# Tuning a nanobody against a glutaredoxin domain

The binder covers a surface of helices and loops on a glutaredoxin domain-containing protein from Fusobacteriales. Aromatic side chains lie on one part of this surface, acidic ones on another, and exposed backbone runs between them.

The target: MPKVYGSMLCPDCIEAKEYFEKVNYKYEFVNITESMQNLKEFLALRDNRREFQEVKKFGYIGIPAILTDDNKIILGDEVLEVK

The starting nanobody, 126 residues long: EVQLVESGGGLVQAGDSLRLSCTASGRTSSIITVAWFRQAPGKEREFVSVIRWSGGPTDYADSVRGRFSISADSAKNTVYLQMNSLKPEDTAVYYCAVDVNFSSYRRYSEKKYDHWGQGTQVTVSS

Predicted starting complex, target first:
Amino acid sequence: MPKVYGSMLCPDCIEAKEYFEKVNYKYEFVNITESMQNLKEFLALRDNRREFQEVKKFGYIGIPAILTDDNKIILGDEVLEVK
Amino acid sequence: EVQLVESGGGLVQAGDSLRLSCTASGRTSSIITVAWFRQAPGKEREFVSVIRWSGGPTDYADSVRGRFSISADSAKNTVYLQMNSLKPEDTAVYYCAVDVNFSSYRRYSEKKYDHWGQGTQVTVSS
Repeated sequence: MPKVYGSMLCPDCIEAKEYFEKVNYKYEFVNITESMQNLKEFLALRDNRREFQEVKKFGYIGIPAILTDDNKIILGDEVLEVK
Repeated sequence: EVQLVESGGGLVQAGDSLRLSCTASGRTSSIITVAWFRQAPGKEREFVSVIRWSGGPTDYADSVRGRFSISADSAKNTVYLQMNSLKPEDTAVYYCAVDVNFSSYRRYSEKKYDHWGQGTQVTVSS
């Protein structure tokens, strides 16, 4: 099952959730503002995956982020294109 | 709130240079990035360039890379777009826009930017 890293404090994450419900995309939500453990899990991903290089370079957190079952990272506009 | 005013547009010949300015006021400490977009007659608005507000990283659309340069003067709350070697294809209304939301990264999409200037016309004659 894909993991979605995000927070309900994040407007883009709320938009993604609404889209996922619309298209019946199944996922496990990792709420990074709900526990330090969830935040550490996300930061380990963000700090080691090169898909986040531009995110970090320009000063963004990088959520919502999808980690797929086949270990791909989906960010940005592509989050709203999953099926 | 953030307010933006563009200036520096005009009519020039192919090969000329222009420098556009985008001056921000209001809650400027909330700005993450500043981007320039442009809209030619009958076309959709397209990304031109982006800079991190606090300085450093920049990026450019392929069509302008090497000719346009984006920079910031934090003392004046102003971002500049230096446009060199202008072509008739660069004719457009140029808009500056700011992103204040640090969570998601969609820098090429105009939907990411919540605050826009009124635009300044650049016309490049052949």

Every structure here is a computed model, and every outcome a prediction drawn from it. Numbering is sequential along each chain, with no antibody scheme. Each round makes replacements in the binder and compares the result with the best design so far, the current lead.

## Round 1: K112M

Q: K112, in CDR3, forms a salt bridge with the target's D12. Which binds more strongly, K112M or the starting design?

A: Neither; they look equivalent in the prediction, and the lead stands. Methionine gives up the bridge and rests against the target's Y60. Either the bridge is worth little or the new contact makes up for it.

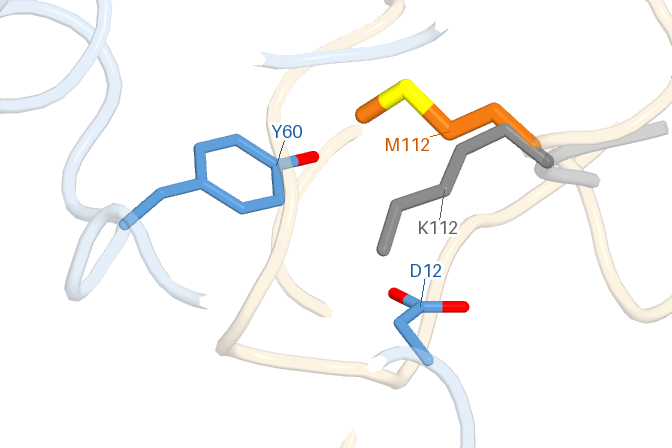
K112M with the target's D12 and Y60, showing the old side chain in gray, the new one in orange and target residues in blue. These views use one predicted model apiece and draw its polar contacts as dashes; the text counts only contacts that most of the models share.

## Round 2: T33L

Q: T33, in CDR1, hydrogen-bonds to the target's Y60 and lies against it. Does binding go down with T33L?

A: Yes, predicted binding goes down, and we keep threonine. The model cannot place the variant reliably. Leucine is larger and has no hydroxyl, so crowding near Y60 is one possible cause.

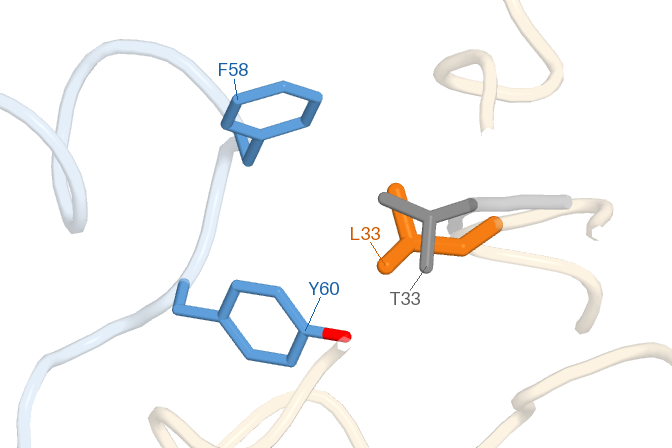
T33L beside the target's F58 and Y60.

## Round 3: F102P and R107M

Q: In CDR3, F102 touches the target's I61 and shares a backbone hydrogen bond with it, while R107 forms a salt bridge with the target's E54. Would you expect F102P with R107M to destabilise the complex?

A: No, the complex is predicted to be stabilised, and this becomes the current lead. P102 keeps both interactions with I61, and M107 settles against the target's E54, F58 and Y60. Proline may stiffen the loop, and methionine suits aromatic neighbours, but we cannot divide the credit.

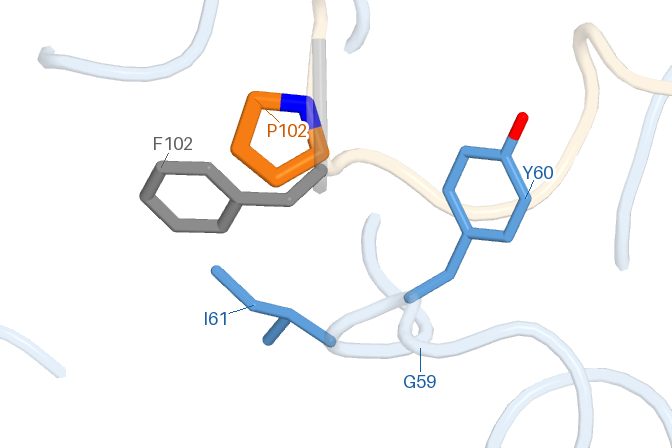
F102P near the target's G59, Y60 and I61.

## Round 4: P57I

Q: P57, in CDR2, leans on the target's K57 and F58. What happens when the binder carries P57I?

A: Predicted binding stays level, so proline remains. Isoleucine meets the same residues, apparently one nonpolar contact standing in for another.

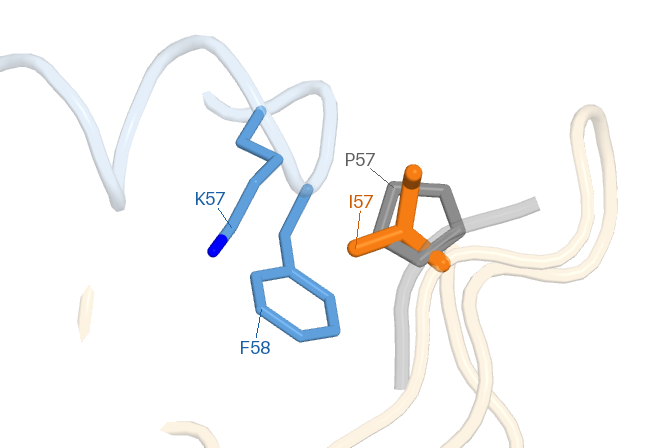
P57I next to the target's K57 and F58.

## Round 5: I51L

Q: I51, in CDR2, has no lasting contact with the target. Plainly, does I51L help or harm?

A: Neither, by the prediction, and the lead is unchanged. Leucine also stays out of the interface, so this conservative swap probably gives the target little to notice.

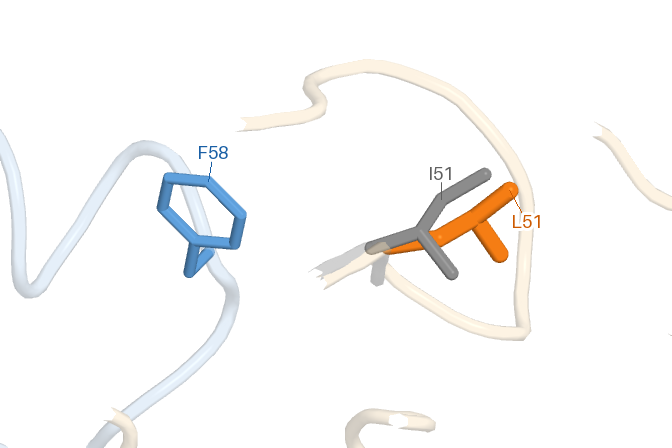
I51L, with the target's F58.

## Round 6: S104P

Q: S104, in CDR3, shares a backbone hydrogen bond with the target's I63. How does S104P rank against the current lead?

A: The lead is predicted to bind more strongly and stays. P104 only grazes the target's D12, Y60 and I63, though the binder's K112 now reaches Y60. Proline has no backbone NH to donate and restricts the chain's shape, which may suit this spot poorly.

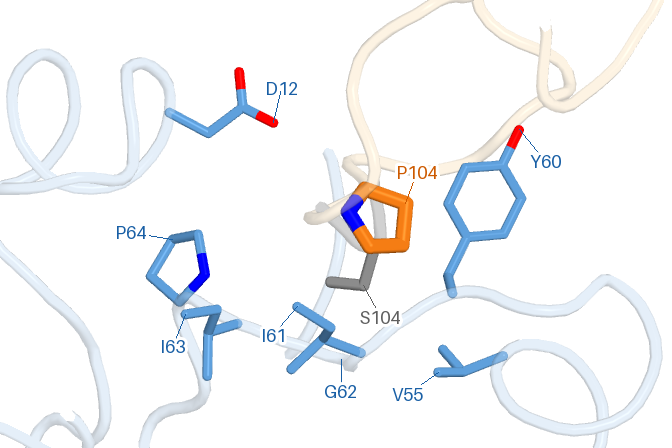
S104P among target residues including D12, Y60 and I63.

## Round 7: P57F

Q: Return to the binder's P57, lying against the target's K57 and F58. Does P57F weaken binding?

A: Yes, the model has it weakening, and the replacement is dropped. Phenylalanine touches the same residues, so the contacts do not explain the loss.

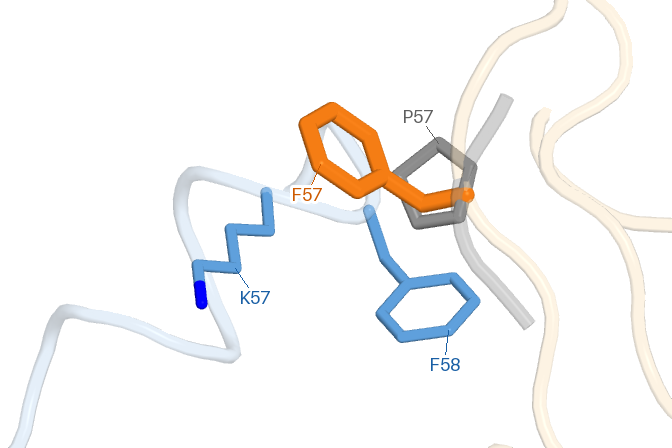
P57F beside the target's K57 and F58.

## Round 8: R52M and D99V

Q: R52, in CDR2, hydrogen-bonds to the backbone of the target's K57 and rests on F58. D99, in CDR3, touches and hydrogen-bonds to the target's Y60. Should R52M with D99V destabilise the complex?

A: Yes, it is likely destabilised in the prediction, and the lead holds. No trustworthy arrangement emerges. Neither new side chain can replace the old hydrogen bonds, a plausible cause, though either replacement could be responsible.

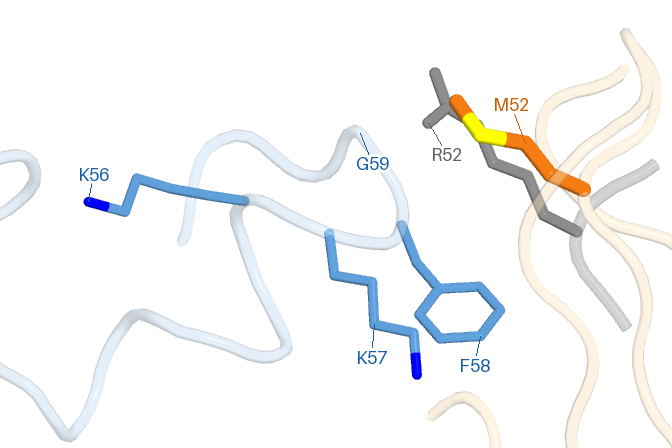
R52M near the target's K57, F58 and G59.

## Round 9: I32F and T58A

Q: I32, in CDR1, sits against the target's Y60, and T58, in CDR2, just brushes the target's F58. What becomes of binding with I32F and T58A?

A: It is expected to stay level, and neither is kept. F32 covers the target's G59 as well as Y60, while A58 remains marginal. The binder's R52 shifts its hydrogen bond from the backbone of K57 to that of F58, and D99 stops packing against Y60. Gains and losses may cancel.

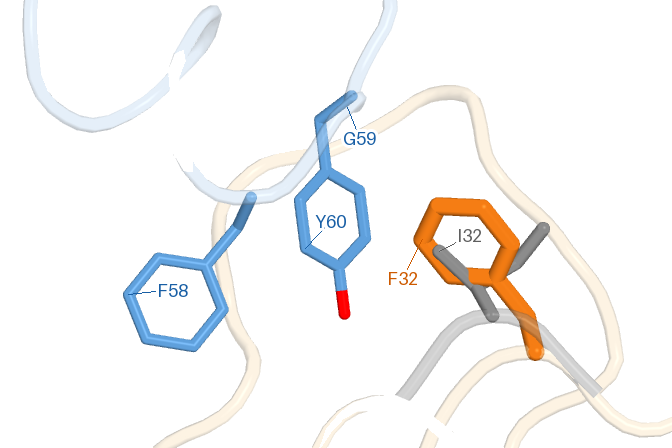
I32F with the target's F58, G59 and Y60.

## Round 10: D99N

Q: The binder's D99 both touches and hydrogen-bonds to the target's Y60. Is D99N a help or a harm?

A: Neither, as modelled, so aspartate stays. Asparagine loses the packing but keeps the hydrogen bond, suggesting that a polar group suffices here without a charge.

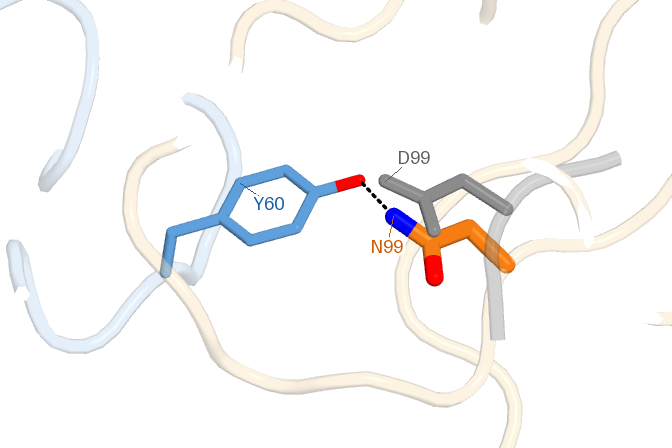
D99N beside the target's Y60.

## Round 11: N101D

Q: N101, in CDR3, hydrogen-bonds to the target's D12. Which is stronger, N101D or the current lead?

A: The variant appears stronger in the prediction and takes the lead. Yet D101 puts a negative charge close to D12, which should repel it. The contacts leave this gain unexplained.

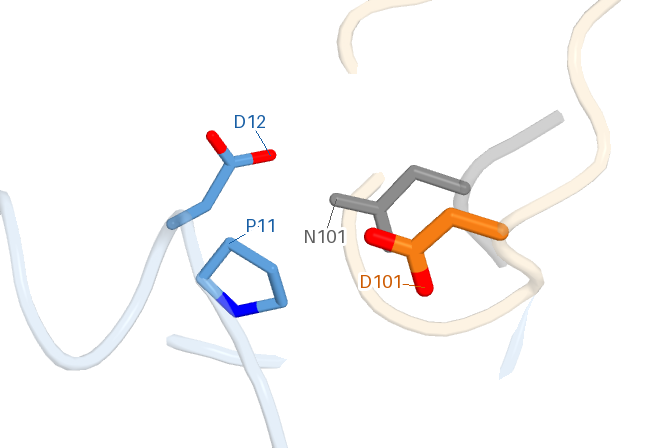
N101D near the target's P11 and D12.

## Round 12: P57Y and S104G

Q: The binder's P57 touches the target's K57 and F58. Its S104 touches and hydrogen-bonds to D12, and pairs backbones with I63. Does binding fall with P57Y and S104G?

A: No, predicted binding stays level, and we keep the lead. Y57 retains proline's partners, while G104 hardly reaches the target's D12, Y60 and I63. Unless the replacements offset each other, serine's bonds seem dispensable, and ring size alone cannot explain round 7.

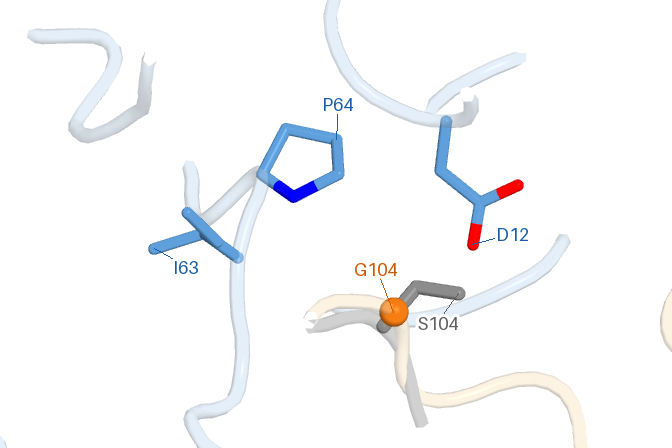
S104G with the target's D12, I63 and P64.

## Round 13: S103N and R106Y

Q: In CDR3, S103 nestles against the target's C10 and I63 and makes backbone hydrogen bonds with G62 and I63. R106 forms salt bridges with the target's D12, E15 and D77 and touches G76. Would S103N with R106Y destabilise the complex?

A: Yes, the predicted loss is large, and the lead stays. N103 still touches C10 and I63 but loses the backbone bonds, and Y106 merely skims D77. The binder's K112 gains a bridge to D12. Losing the backbone pairing, the charge that matches this acidic patch, or both probably explains the fall.

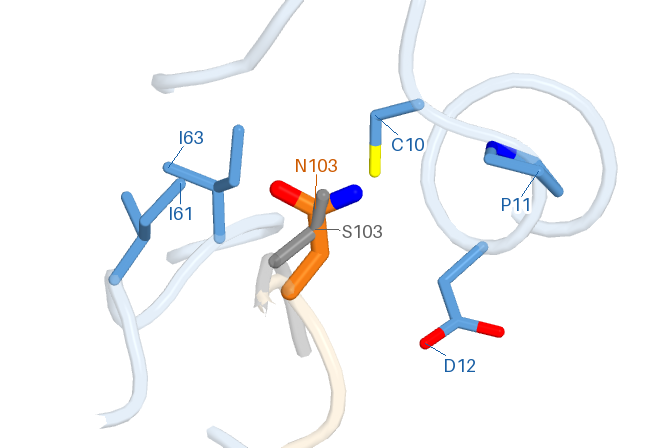
S103N among target residues including C10, I61 and I63.

## Round 14: T33Q and Y105N

Q: The binder's T33 touches and hydrogen-bonds to the target's Y60, and Y105, in CDR3, lies against the target's E54 and V55. What happens with T33Q and Y105N?

A: Predicted binding deteriorates sharply, and both are discarded. The model finds no dependable placement. Glutamine may crowd position 33, and asparagine lacks tyrosine's broad ring, but their effects cannot be separated.

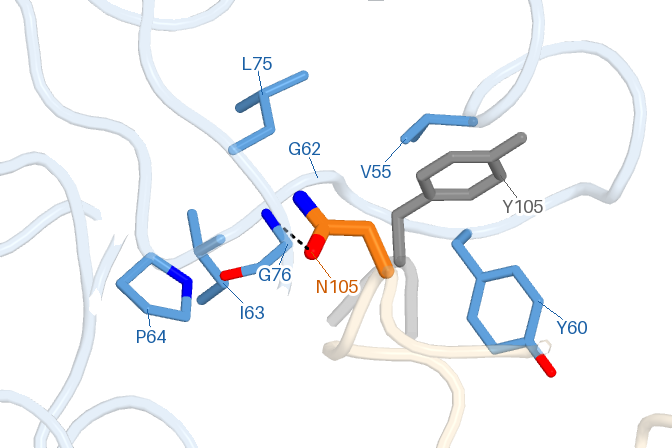
Y105N among target residues including V55, Y60 and I63.

## Round 15: S109N

Q: S109, in CDR3, scarcely reaches the target's D77. Does S109N help or harm?

A: It helps, the model says, and becomes the current lead. N109 lies against D77 and hydrogen-bonds to it. The longer side chain probably brings a donor within reach of the carboxylate.

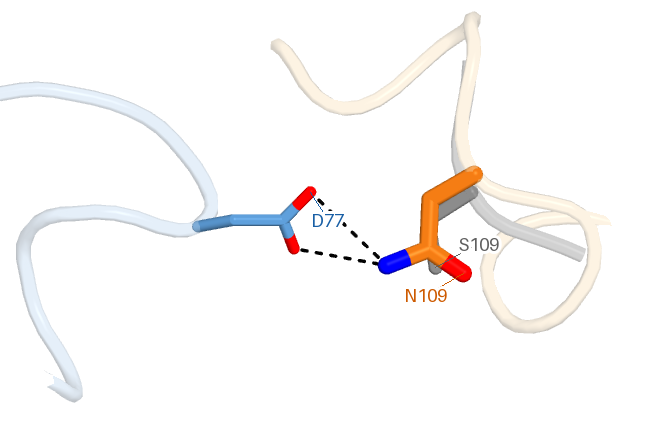
S109N beside the target's D77.

## Round 16: I32H, T33A, P57A and D114A

Q: The binder's I32 and T33 touch the target's Y60, T33 with a hydrogen bond. P57 meets the target's K57 and F58, and D114, in CDR3, has no regular contact. How do I32H, T33A, P57A and D114A together rank against the lead?

A: The variant is predicted to be stronger, and all four are kept. H32 hydrogen-bonds to the backbone of the target's F58 and covers G59 and Y60. A33 only brushes Y60, A57 keeps proline's partners, and A114 stays clear of the target. The binder's V50 gains contact with F58, while D99 stops packing against Y60 and S104 loses its backbone bond to I63. Histidine's new bond may contribute, but no replacement is isolated.

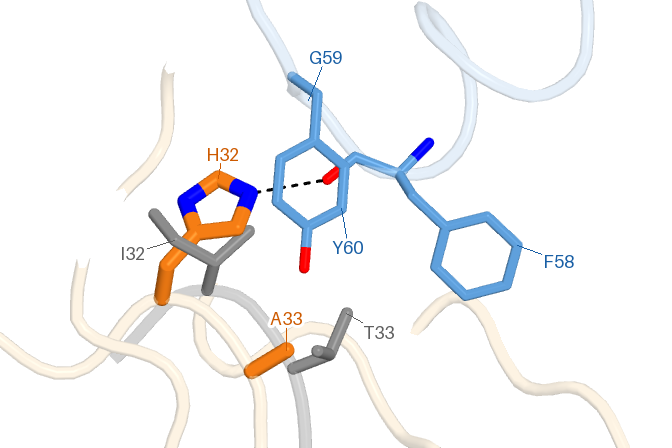
I32H and T33A with the target's F58, G59 and Y60.

## The final design

This last lead is the best overall. It is predicted to bind far better than the start, with a confidently modelled interface, and carries I32H, T33A, P57A, N101D, F102P, R107M, S109N and D114A.

Its sequence: EVQLVESGGGLVQAGDSLRLSCTASGRTSSIHAVAWFRQAPGKEREFVSVIRWSGGATDYADSVRGRFSISADSAKNTVYLQMNSLKPEDTAVYYCAVDVDPSSYRMYNEKKYAHWGQGTQVTVSS

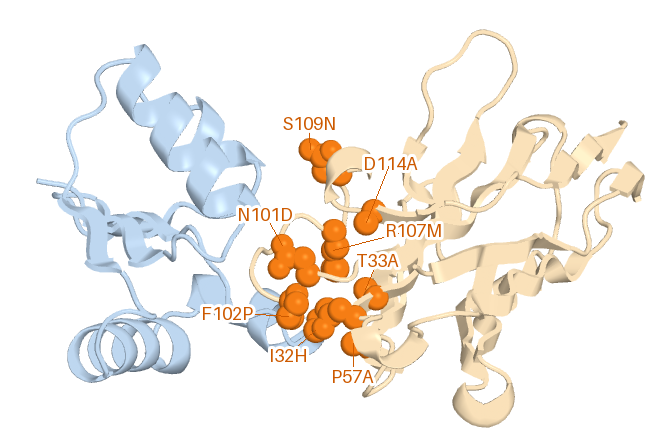
The whole final complex, with the target in pale blue, the binder in pale orange and side chains that differ from the start as orange spheres.

## What this target wants

Around the target's V55, F58 and Y60, the predictions favor nonpolar and aromatic cover, as from the binder's Y105 and M107, edged by hydrogen-bonding side chains at 32, 52 and 99. The target's I61 to I63 stretch pairs with the backbone of the binder's P102 and S103. For its acidic D12, E15 and D77, the favored designs offer arginine at 106 and asparagine at 109. They also carry aspartate at 101, despite its like charge.

The predictions favor keeping binder position 33 small and avoiding proline at 104 and phenylalanine at 57. They also warn against stripping the polar groups from 52 and 99, replacing S103 and R106, or shrinking Y105, although those warnings rest on paired replacements.